Designing a minibinder against an archaeal S4 domain protein

The target is an RNA-binding S4 domain-containing protein from Archaea, and the sequence used may be just one domain of it. The binder is a helical miniprotein of 65 residues.

Target sequence: MKIRLHQFLSRSGHFKSKGDAKQAVWDGKVTVGGKIVKDISYEFNPKRREVKIGVTTLELPNQYRYFILNKPEGVICSRMNKHELFLGKESVFNIFSGDLDSRTYDSLVTVGRLDEGTTGLLIVTNDGGLVNEVANPSSNIGKKYELKVASRITSGDIESLQEGIEIQNSDNEDFGSYLTAPADVTAISDYNIEITIFEGKKRQIRRMLEKLGNRVLSLNRIAIGKLELYDYSLNPGQYMEVTRDEIMSKITAN

Starting binder: MELTPELLAFSVKLRRALLERQKEGPITPEEFEAIVLETAAEYPGVTEEQLRKAFEVQYEEFIGR

Co-folded model of the target and the binder:
């Protein structure tokens, strides 16, 4: 597919104005395929010809992409190093490796993280602005989970979960503990509950249940704000491409 | 140590087995060893040296120290 030079320069974002871009072209500062081009309407295939200013190669930015994933159990929300591969860890990003070009794939990050043993709703994108907006603690976005537990949940347990429980910040006796913030908790059965939290300390829900003398058997994130996993009919490991507006309208809804 | 395809497949299978067992509570050293040996039987191309190293690193993570 061919593009005109002025369109390429505009999309590249290198120049602050169209006037600056045009002047650079007319001054003979821009090369296409190693040749000086002074025609702003020059057509070329950007996959076959490099556009340069001096030694700097200009590129078209990646299109922003947005995915909703039903994260399967047994993957981590990071890219793998050699030690993690040897430990048998698997990256959530492997799910996307066959469907995207390498530049898009390499640019993906997760919005927040789910533990290796946790399943459910995960947003994956290369839009850093969305990531910052959603992950910001001051956004007060509720995250809803469904979970199964090993021991019967009592009404007293429900009250403790709702009001807050003092838990440790890490696996070790590191610097202190904290009282968890109020949460919305609904008993589905004696062994199944839904919980909505507005914070995201490491392993928070698991540690809350451990403090009550219980154990989480499964943990599945089913909503972020009003963005609900079950609206998308995704099996574990499946994802769907969505728009920025679909995500933001549901997680920032009043 | 060399990360062969068979070693990686073994490591993934082993980790999955350990994570599944851990859902029932802490793994004892005896149970850990049994899971490693049972998994290794499925991967005859994994050398004794590779098996010993995999045991060492996974032991630290699942048993501690």
């Amino acid at each position: 597919m061919k593009i005109r030079l002025h369109q390429f320069l505009s999309r590249s974002g290198h120049f602050k104005s169209k006037g600056d871009a045009k002047q650079a072209v007319w001054d003979g500062k821009v090369t296409v395929g190693g040749k000086i081009v002074k025609d702003i309407s020059y057509e070329f295939n950007p996959k076959r010809r490099e556009v340069k200013i001096g030694v700097t190669t200009l590129e078209l930015p990646n299109q922003y992409r947005y995915f909703i994933l039903n994260k399967p159990e047994g993957v981590i929300c990071s890219r793998m190093n050699k030690h993690e591969l040897f430990l048998g860890k698997e990256s959530v990003f492997n799910i996307f490796s066959g469907d995207l070009d390498s530049r898009t794939y390499d640019s993906l990050v997760t919005v927040g993280r789910l533990d290796e043993g946790t399943t459910g709703l995960l947003i994956v994108t290369n839009d850093g602005g969305l990531v910052n907006e959603v992950a910001n603690p001051s956004s007060n976005i509720g995250k809803k989970y469904e979970l199964k537990v090993a021991s019967r949940i009592t009404s007293g347990d429900i009250e403790s979960l709702q009001e807050g429980i003092e838990i440790q910040n890490s696996d070790n006796e590191d610097f202190g503990s904290y009282l968890t913030a109020p949460a919305d908790v609904t008993a589905i059965s004696d062994y199944n509950i839904e919980i909505t939290i507005f914070e995201g300390k490491k392993r928070q829900i698991r540690r809350m249940l451990e403090k009550l003398g219980n154990r989480v058997l499964s943990l599945n994130r089913i909503a972020i704000g009003k963005l609900e996993l079950y609206d998308y009919s995704l099996n574990p490991g499946q994802y769907m491409e969505v728009t920025r507006d679909e995500i933001m309208s549901k997680i920032t809804a009043n | 140590m060399e990360l062969t395809p068979e070693l990686l497949a073994f490591s993934v299978k082993l980790r999955r087995a350990l994570l599944e067992r851990q859902k029932e509570g802490p793994i004892t050293p005896e149970e850990f060893e049994a899971i490693v040996l049972e998994t290794a039987a499925e991967y005859p191309g994994v050398t004794e040296e590779q098996l010993r190293k995999a045991f060492e690193v996974q032991y630290e993570e699942f048993i501690g120290r």

The target's site centers on L85, F86 and L87, a hydrophobic stretch of helix that runs into a loop bearing G88, K89 and E90. The charged residues E73, E116 and R215 extend the site. The binder meets this surface with its N-terminal loop and helices 1 and 3. All structures here are models, so read every effect on binding as a prediction rather than a measurement.

Mutant 1. The binder changes from S to I at position 11 and from E to Y at position 61. It ranks far worse than the starting design. S11, in helix 1, donates a hydrogen bond to the backbone of the target's F86, while E61, in helix 3, only grazes the target's L87. Isoleucine cannot make that bond, and tyrosine replaces a charge with a bulky ring. The mutant cannot be placed reliably on the target, and either mutation could be responsible.

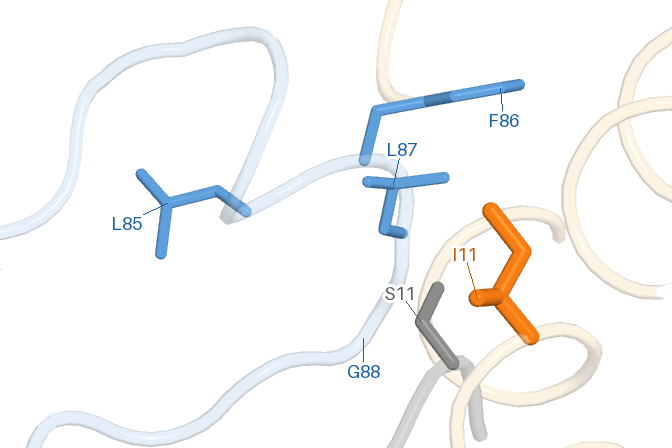
S to I at binder position 11 beside target L85, F86, L87 and G88, with the old side chain gray, the new one orange and the target's residues blue. Throughout, dashed lines are the polar contacts of just the one model drawn; the text counts only contacts that most of the models share.

Mutant 2. E to V at position 61, made alone in the starting design, leaves predicted binding far weaker. No dependable bound arrangement emerges, which the slight contact between E61 and the target's L87 does not explain. The glutamate may help through its charge or by supporting helix 3. Its loss could also account for mutant 1.

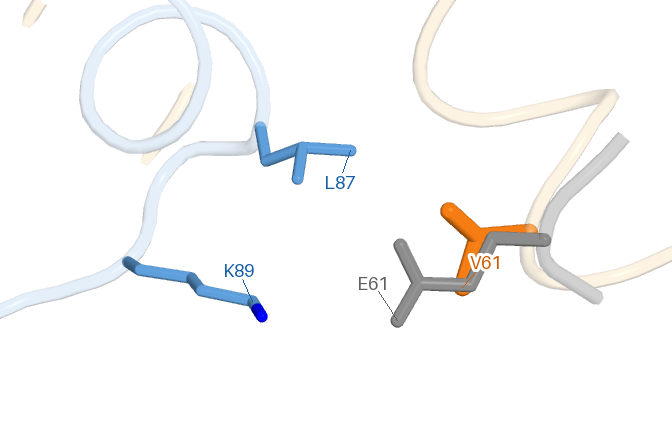
E to V at binder position 61, with target L87 and K89.

Mutant 3. Three mutations come together: L to H at position 3, R to L at position 15 and K to Y at position 23. Predicted binding is greatly reduced. L3, in the N-terminal loop, rests against the target's K82 and F86. In helix 1, R15 lies along the target's G88 and K89 and forms a salt bridge with E116, while K23 pairs with the target's E73 and hydrogen bonds through the backbone with R215. The mutant's placement is uncertain. Removing both positive charges is a plausible cause, but the three mutations cannot be separated.

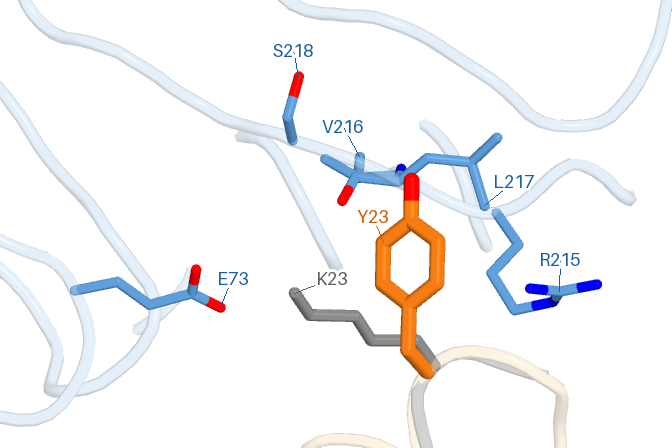
K to Y at binder position 23, overlaid on the earlier design's pose, near target E73, R215 and L217.

Mutant 4. With L to Y at position 19 and K to E at position 23, the design ranks much worse. The original L19, in helix 1, leans on the target's E116. Tyrosine needs more room there, and glutamate at 23 would face the target's E73 with a like charge. Crowding or repulsion could explain why no convincing complex forms in the model.

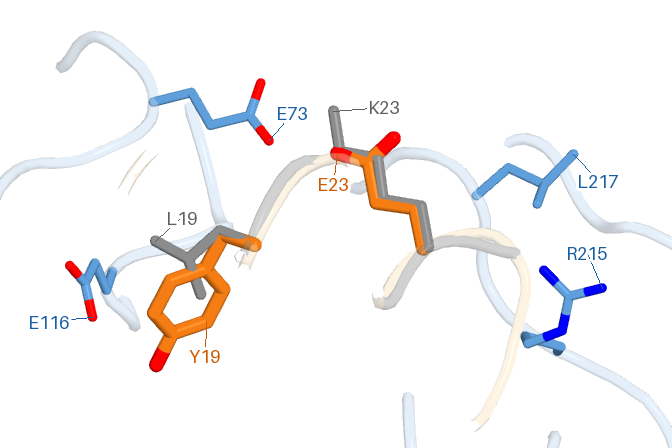
K to E at binder position 23 and L to Y at position 19, overlaid on the earlier design's pose, with target E73, E116, R215 and L217.

Mutant 5. The only mutation is S to D at position 11, and predicted binding is much weaker. Serine's hydroxyl can donate a hydrogen bond to the backbone of the target's F86, whereas a charged aspartate cannot. The model gives no trustworthy placement. A likely reason is the cost of burying a negative charge beside hydrophobic side chains and backbone carbonyls.

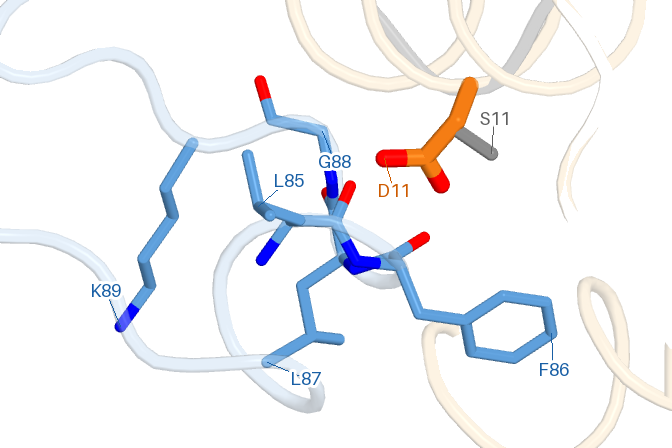
S to D at binder position 11, overlaid on the earlier design's pose, with target residues L85 through K89.

Mutant 6. L to H at position 3 is paired with E to S at position 24, and the pair ranks far worse. Histidine is more polar than the leucine that lies against the target's K82 and F86. Serine removes a charge from helix 1, where E24 only brushes the target's R215. The binding arrangement is again unresolved. Both mutants carrying H3 fare badly, which suggests it suits this greasy surface poorly, although it is never tested alone.

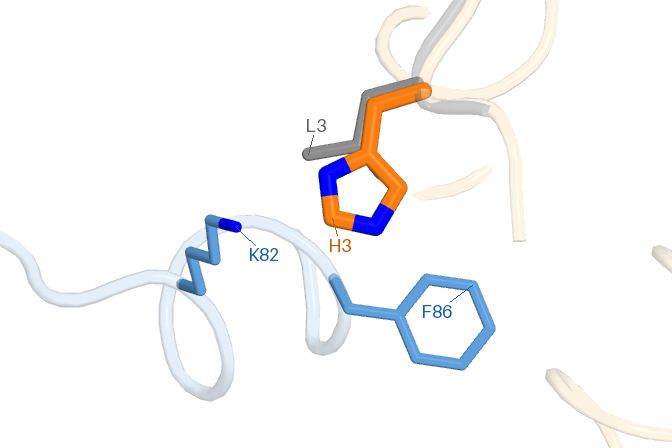
L to H at binder position 3, with target K82 and F86.

Mutant 7. This one carries L to F at position 3, E to H at position 24 and A to G at position 54. Predicted binding is reduced. F3 keeps the contacts with the target's K82 and F86 and adds L85, while H24 stays at the fringe of R215. In helix 3, G54 gives up alanine's light touch on F86, and the binder's L7 also loses its hold on that ring. Glycine may loosen the helix, but no single cause is isolated. An added contact does not guarantee a better design.

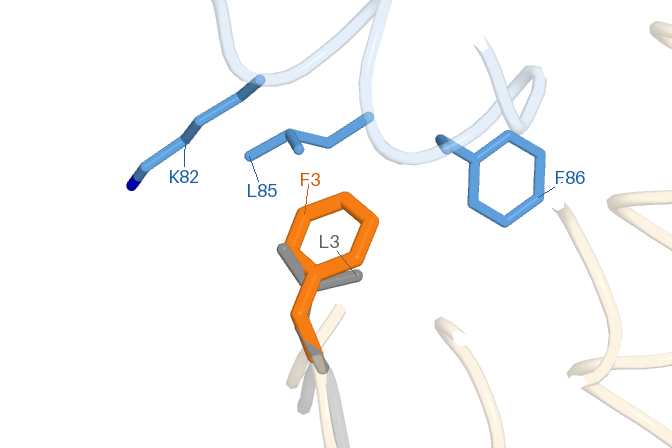
L to F at binder position 3, with target K82, L85 and F86.

Mutant 8. R to I at position 15 and K to H at position 53 together make predicted binding far weaker. Isoleucine cannot replace the salt bridge from R15 to the target's E116, and histidine lacks the long, flexible chain that K53 lays against the target's F86 from helix 3. The mutant finds no clear position. R15 sits near the target's like-charged K89, yet neither mutant that removes it benefits, though both carry other mutations.

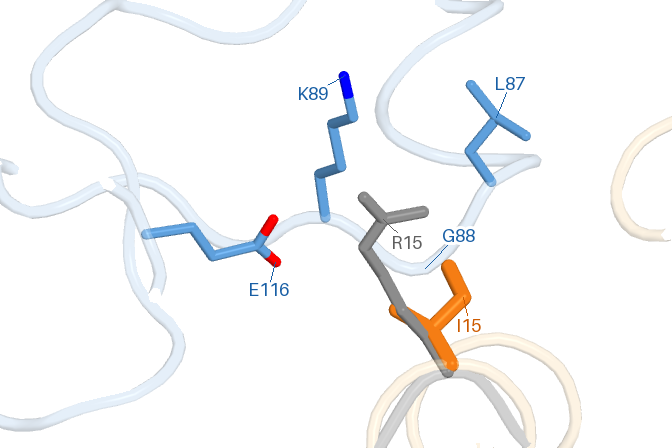
R to I at binder position 15, overlaid on the earlier design's pose, with target L87, G88, K89 and E116.

Mutant 9. Three leucines change: L to Q at position 3, L to D at position 8 and L to S at position 19. The result ranks far worse. On the target, L3 contacts K82 and F86, L8 contacts L85, and L19 contacts E116. All three replacements are polar, and the modeled complex becomes unreliable, probably because so much nonpolar surface disappears at once.

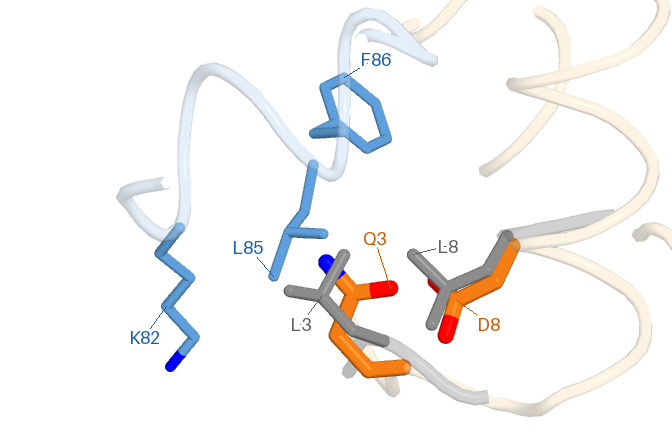
L to Q at binder position 3 and L to D at position 8, overlaid on the earlier design's pose, with target K82, L85 and F86.

Mutant 10. S to I at position 11 returns, now with V to H at position 12. Predicted binding is sharply reduced. V12, in helix 1, fits against the target's G88 and E90, where a rigid ring may be awkward. Isoleucine again removes the hydrogen bond to the target's F86. With no credible bound structure, the blame cannot be assigned, and the starting design remains the best design so far.

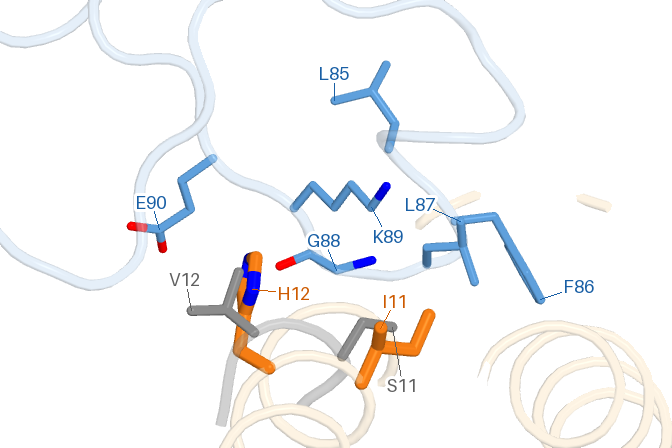
S to I at binder position 11 and V to H at position 12, with target residues L85 through E90.

Mutant 11. S to L at position 11 is made alone, and predicted binding is stronger. L11 trades the backbone hydrogen bond for nonpolar contact with the target's F86. The binder's R15 gains a hydrogen bond to the backbone of the target's L87, while L3 loses contact with K82 and L7 eases off F86. Serine's hydrogen bond is therefore dispensable, and covering the ring appears to be worth more. Isoleucine, branched close to the backbone, may fit less well, but its partner mutations could equally explain mutants 1 and 10. L11 is carried forward in the new best design so far.

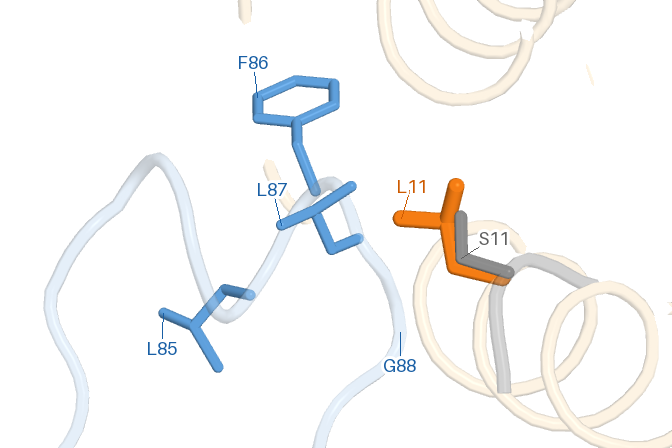
S to L at binder position 11, with target L85, F86, L87 and G88.

Mutant 12. The mutations are L to F at position 7, L to K at position 19 and Q to N at position 58. This mutant ranks far worse than the best design so far. In that design, L7 and L19 only skim the target's F86 and E116, respectively. Q58, in helix 3, lies against the target's L87 and hydrogen bonds to its backbone. Asparagine is one carbon shorter and may not reach, but the placement is too uncertain to confirm this or to clear the other mutations.

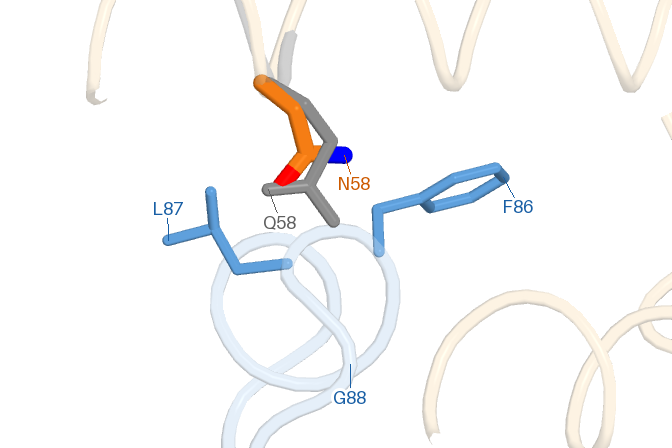
Q to N at binder position 58, overlaid on the earlier design's pose, with target F86, L87 and G88.

Mutant 13. V to Q at position 12, E to A at position 20 and Q to R at position 58 are combined, and predicted binding is improved. Q12 keeps valine's contacts with the target's G88 and E90, and position 20 makes no lasting contact before or after. R58 stays against the target's L87 and now hydrogen bonds to the backbones of both F86 and L87, although the binder's V57 loses contact with L87. Arginine's long reach and several donors suit the exposed carbonyls at the end of a helix. That is a plausible source of the gain, but it is not isolated. All three mutations are kept.

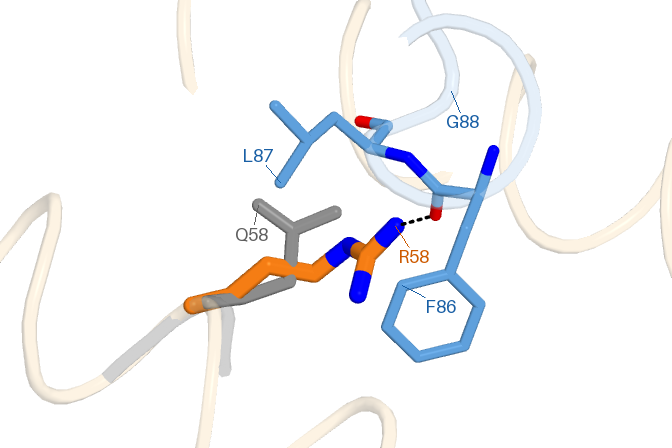
Q to R at binder position 58, with the old binder overlaid on the new pose, beside target F86, L87 and G88.

Mutant 14. R to I at position 16, by itself, ranks far worse than the best design so far. R16, in helix 1, forms a salt bridge with the target's E90, whereas the short, uncharged I16 has no persistent partner on the target. Because nothing else is mutated, this is good evidence that the charge pair matters in the model.

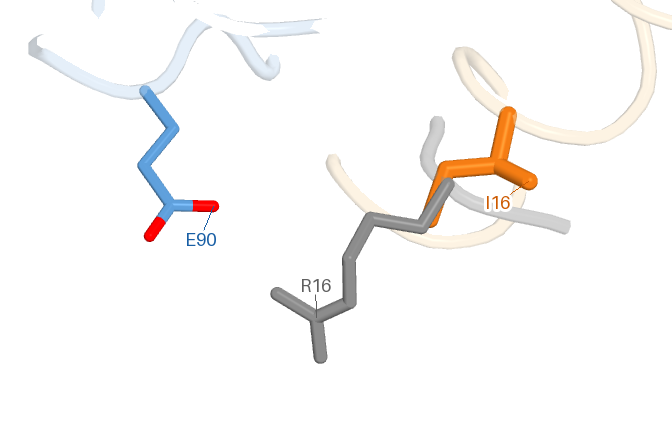
R to I at binder position 16, with target E90.

Mutant 15. With L to M at position 3 and G to L at position 64, predicted binding is stronger. M3 touches the target's L85 and F86, just as leucine does in the preceding best design. Position 64, near the end of helix 3, does not engage the target with either residue. The contacts thus leave the gain unexplained. Flexible methionine may fit more snugly, or leucine may steady the helix better than glycine. Both mutations are carried forward.

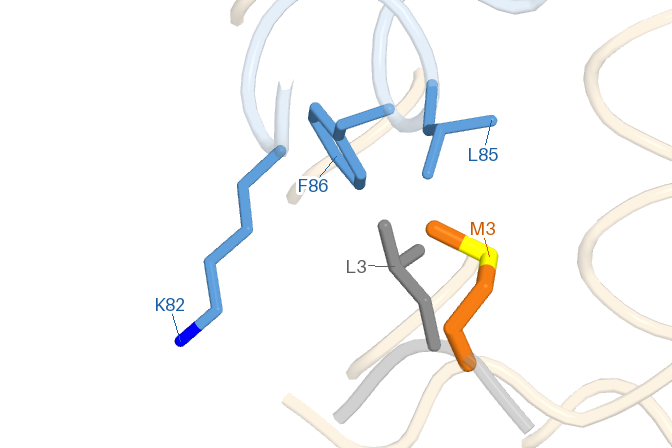
L to M at binder position 3, with target K82, L85 and F86.

Mutant 16. L to V at position 8 comes with A to V at position 54, and predicted binding is weaker than for the best design so far. V8 loses leucine's faint contact with the target's L85, while V54 makes fuller contact with the target's F86 than alanine does. Valine favors helices less than either original residue, which may outweigh the extra contact. Neither mutation is kept.

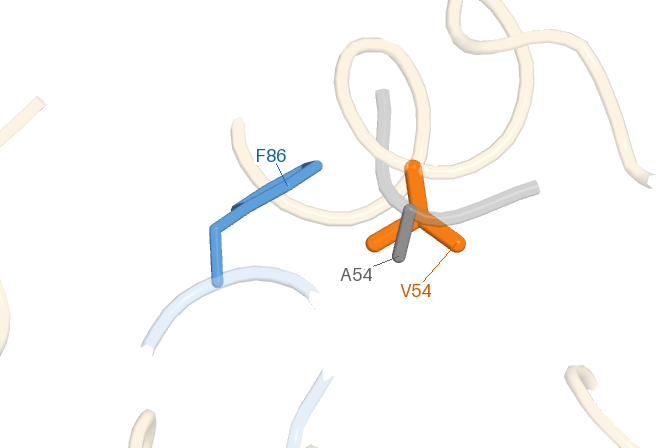
A to V at binder position 54, with target F86.

The best design overall is mutant 15, which ranks far better than the start and has a confidently predicted interface. It differs from the start by M3, L11, Q12, A20, R58 and L64.

Final binder: MEMTPELLAFLQKLRRALLARQKEGPITPEEFEAIVLETAAEYPGVTEEQLRKAFEVRYEEFILR

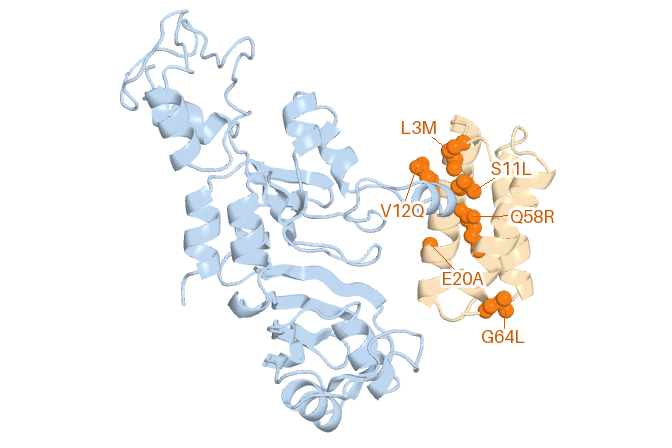
The whole final complex, with the target pale blue, the binder pale orange and the side chains that differ from the start as orange spheres.

The predictions favor a binder that surrounds the target's F86 with nonpolar surface, supplied here by M1, M3, L11, V57 and the chain of K53. Leucine at position 11 is the one gain traced to a single mutation. They also favor long hydrogen bond donors, R15 and R58, directed at the target's backbone around F86 and L87. Along helix 1, positive side chains should meet the target's glutamates: R15 with E116, R16 with E90 and K23 with E73, with the most direct support for R16. Glutamine at position 12 fits against the target's G88 and E90, and leucine at 19 against E116.

The predictions argue against aspartate at binder position 11, isoleucine at 16 and valine at 61, even though E61 hardly meets the target. On the less certain evidence of combined mutations, they also disfavor polar replacements at positions 3 and 8, loss of the positive charge at 15 or 23, a shorter side chain at 58, and glycine or valine in place of A54.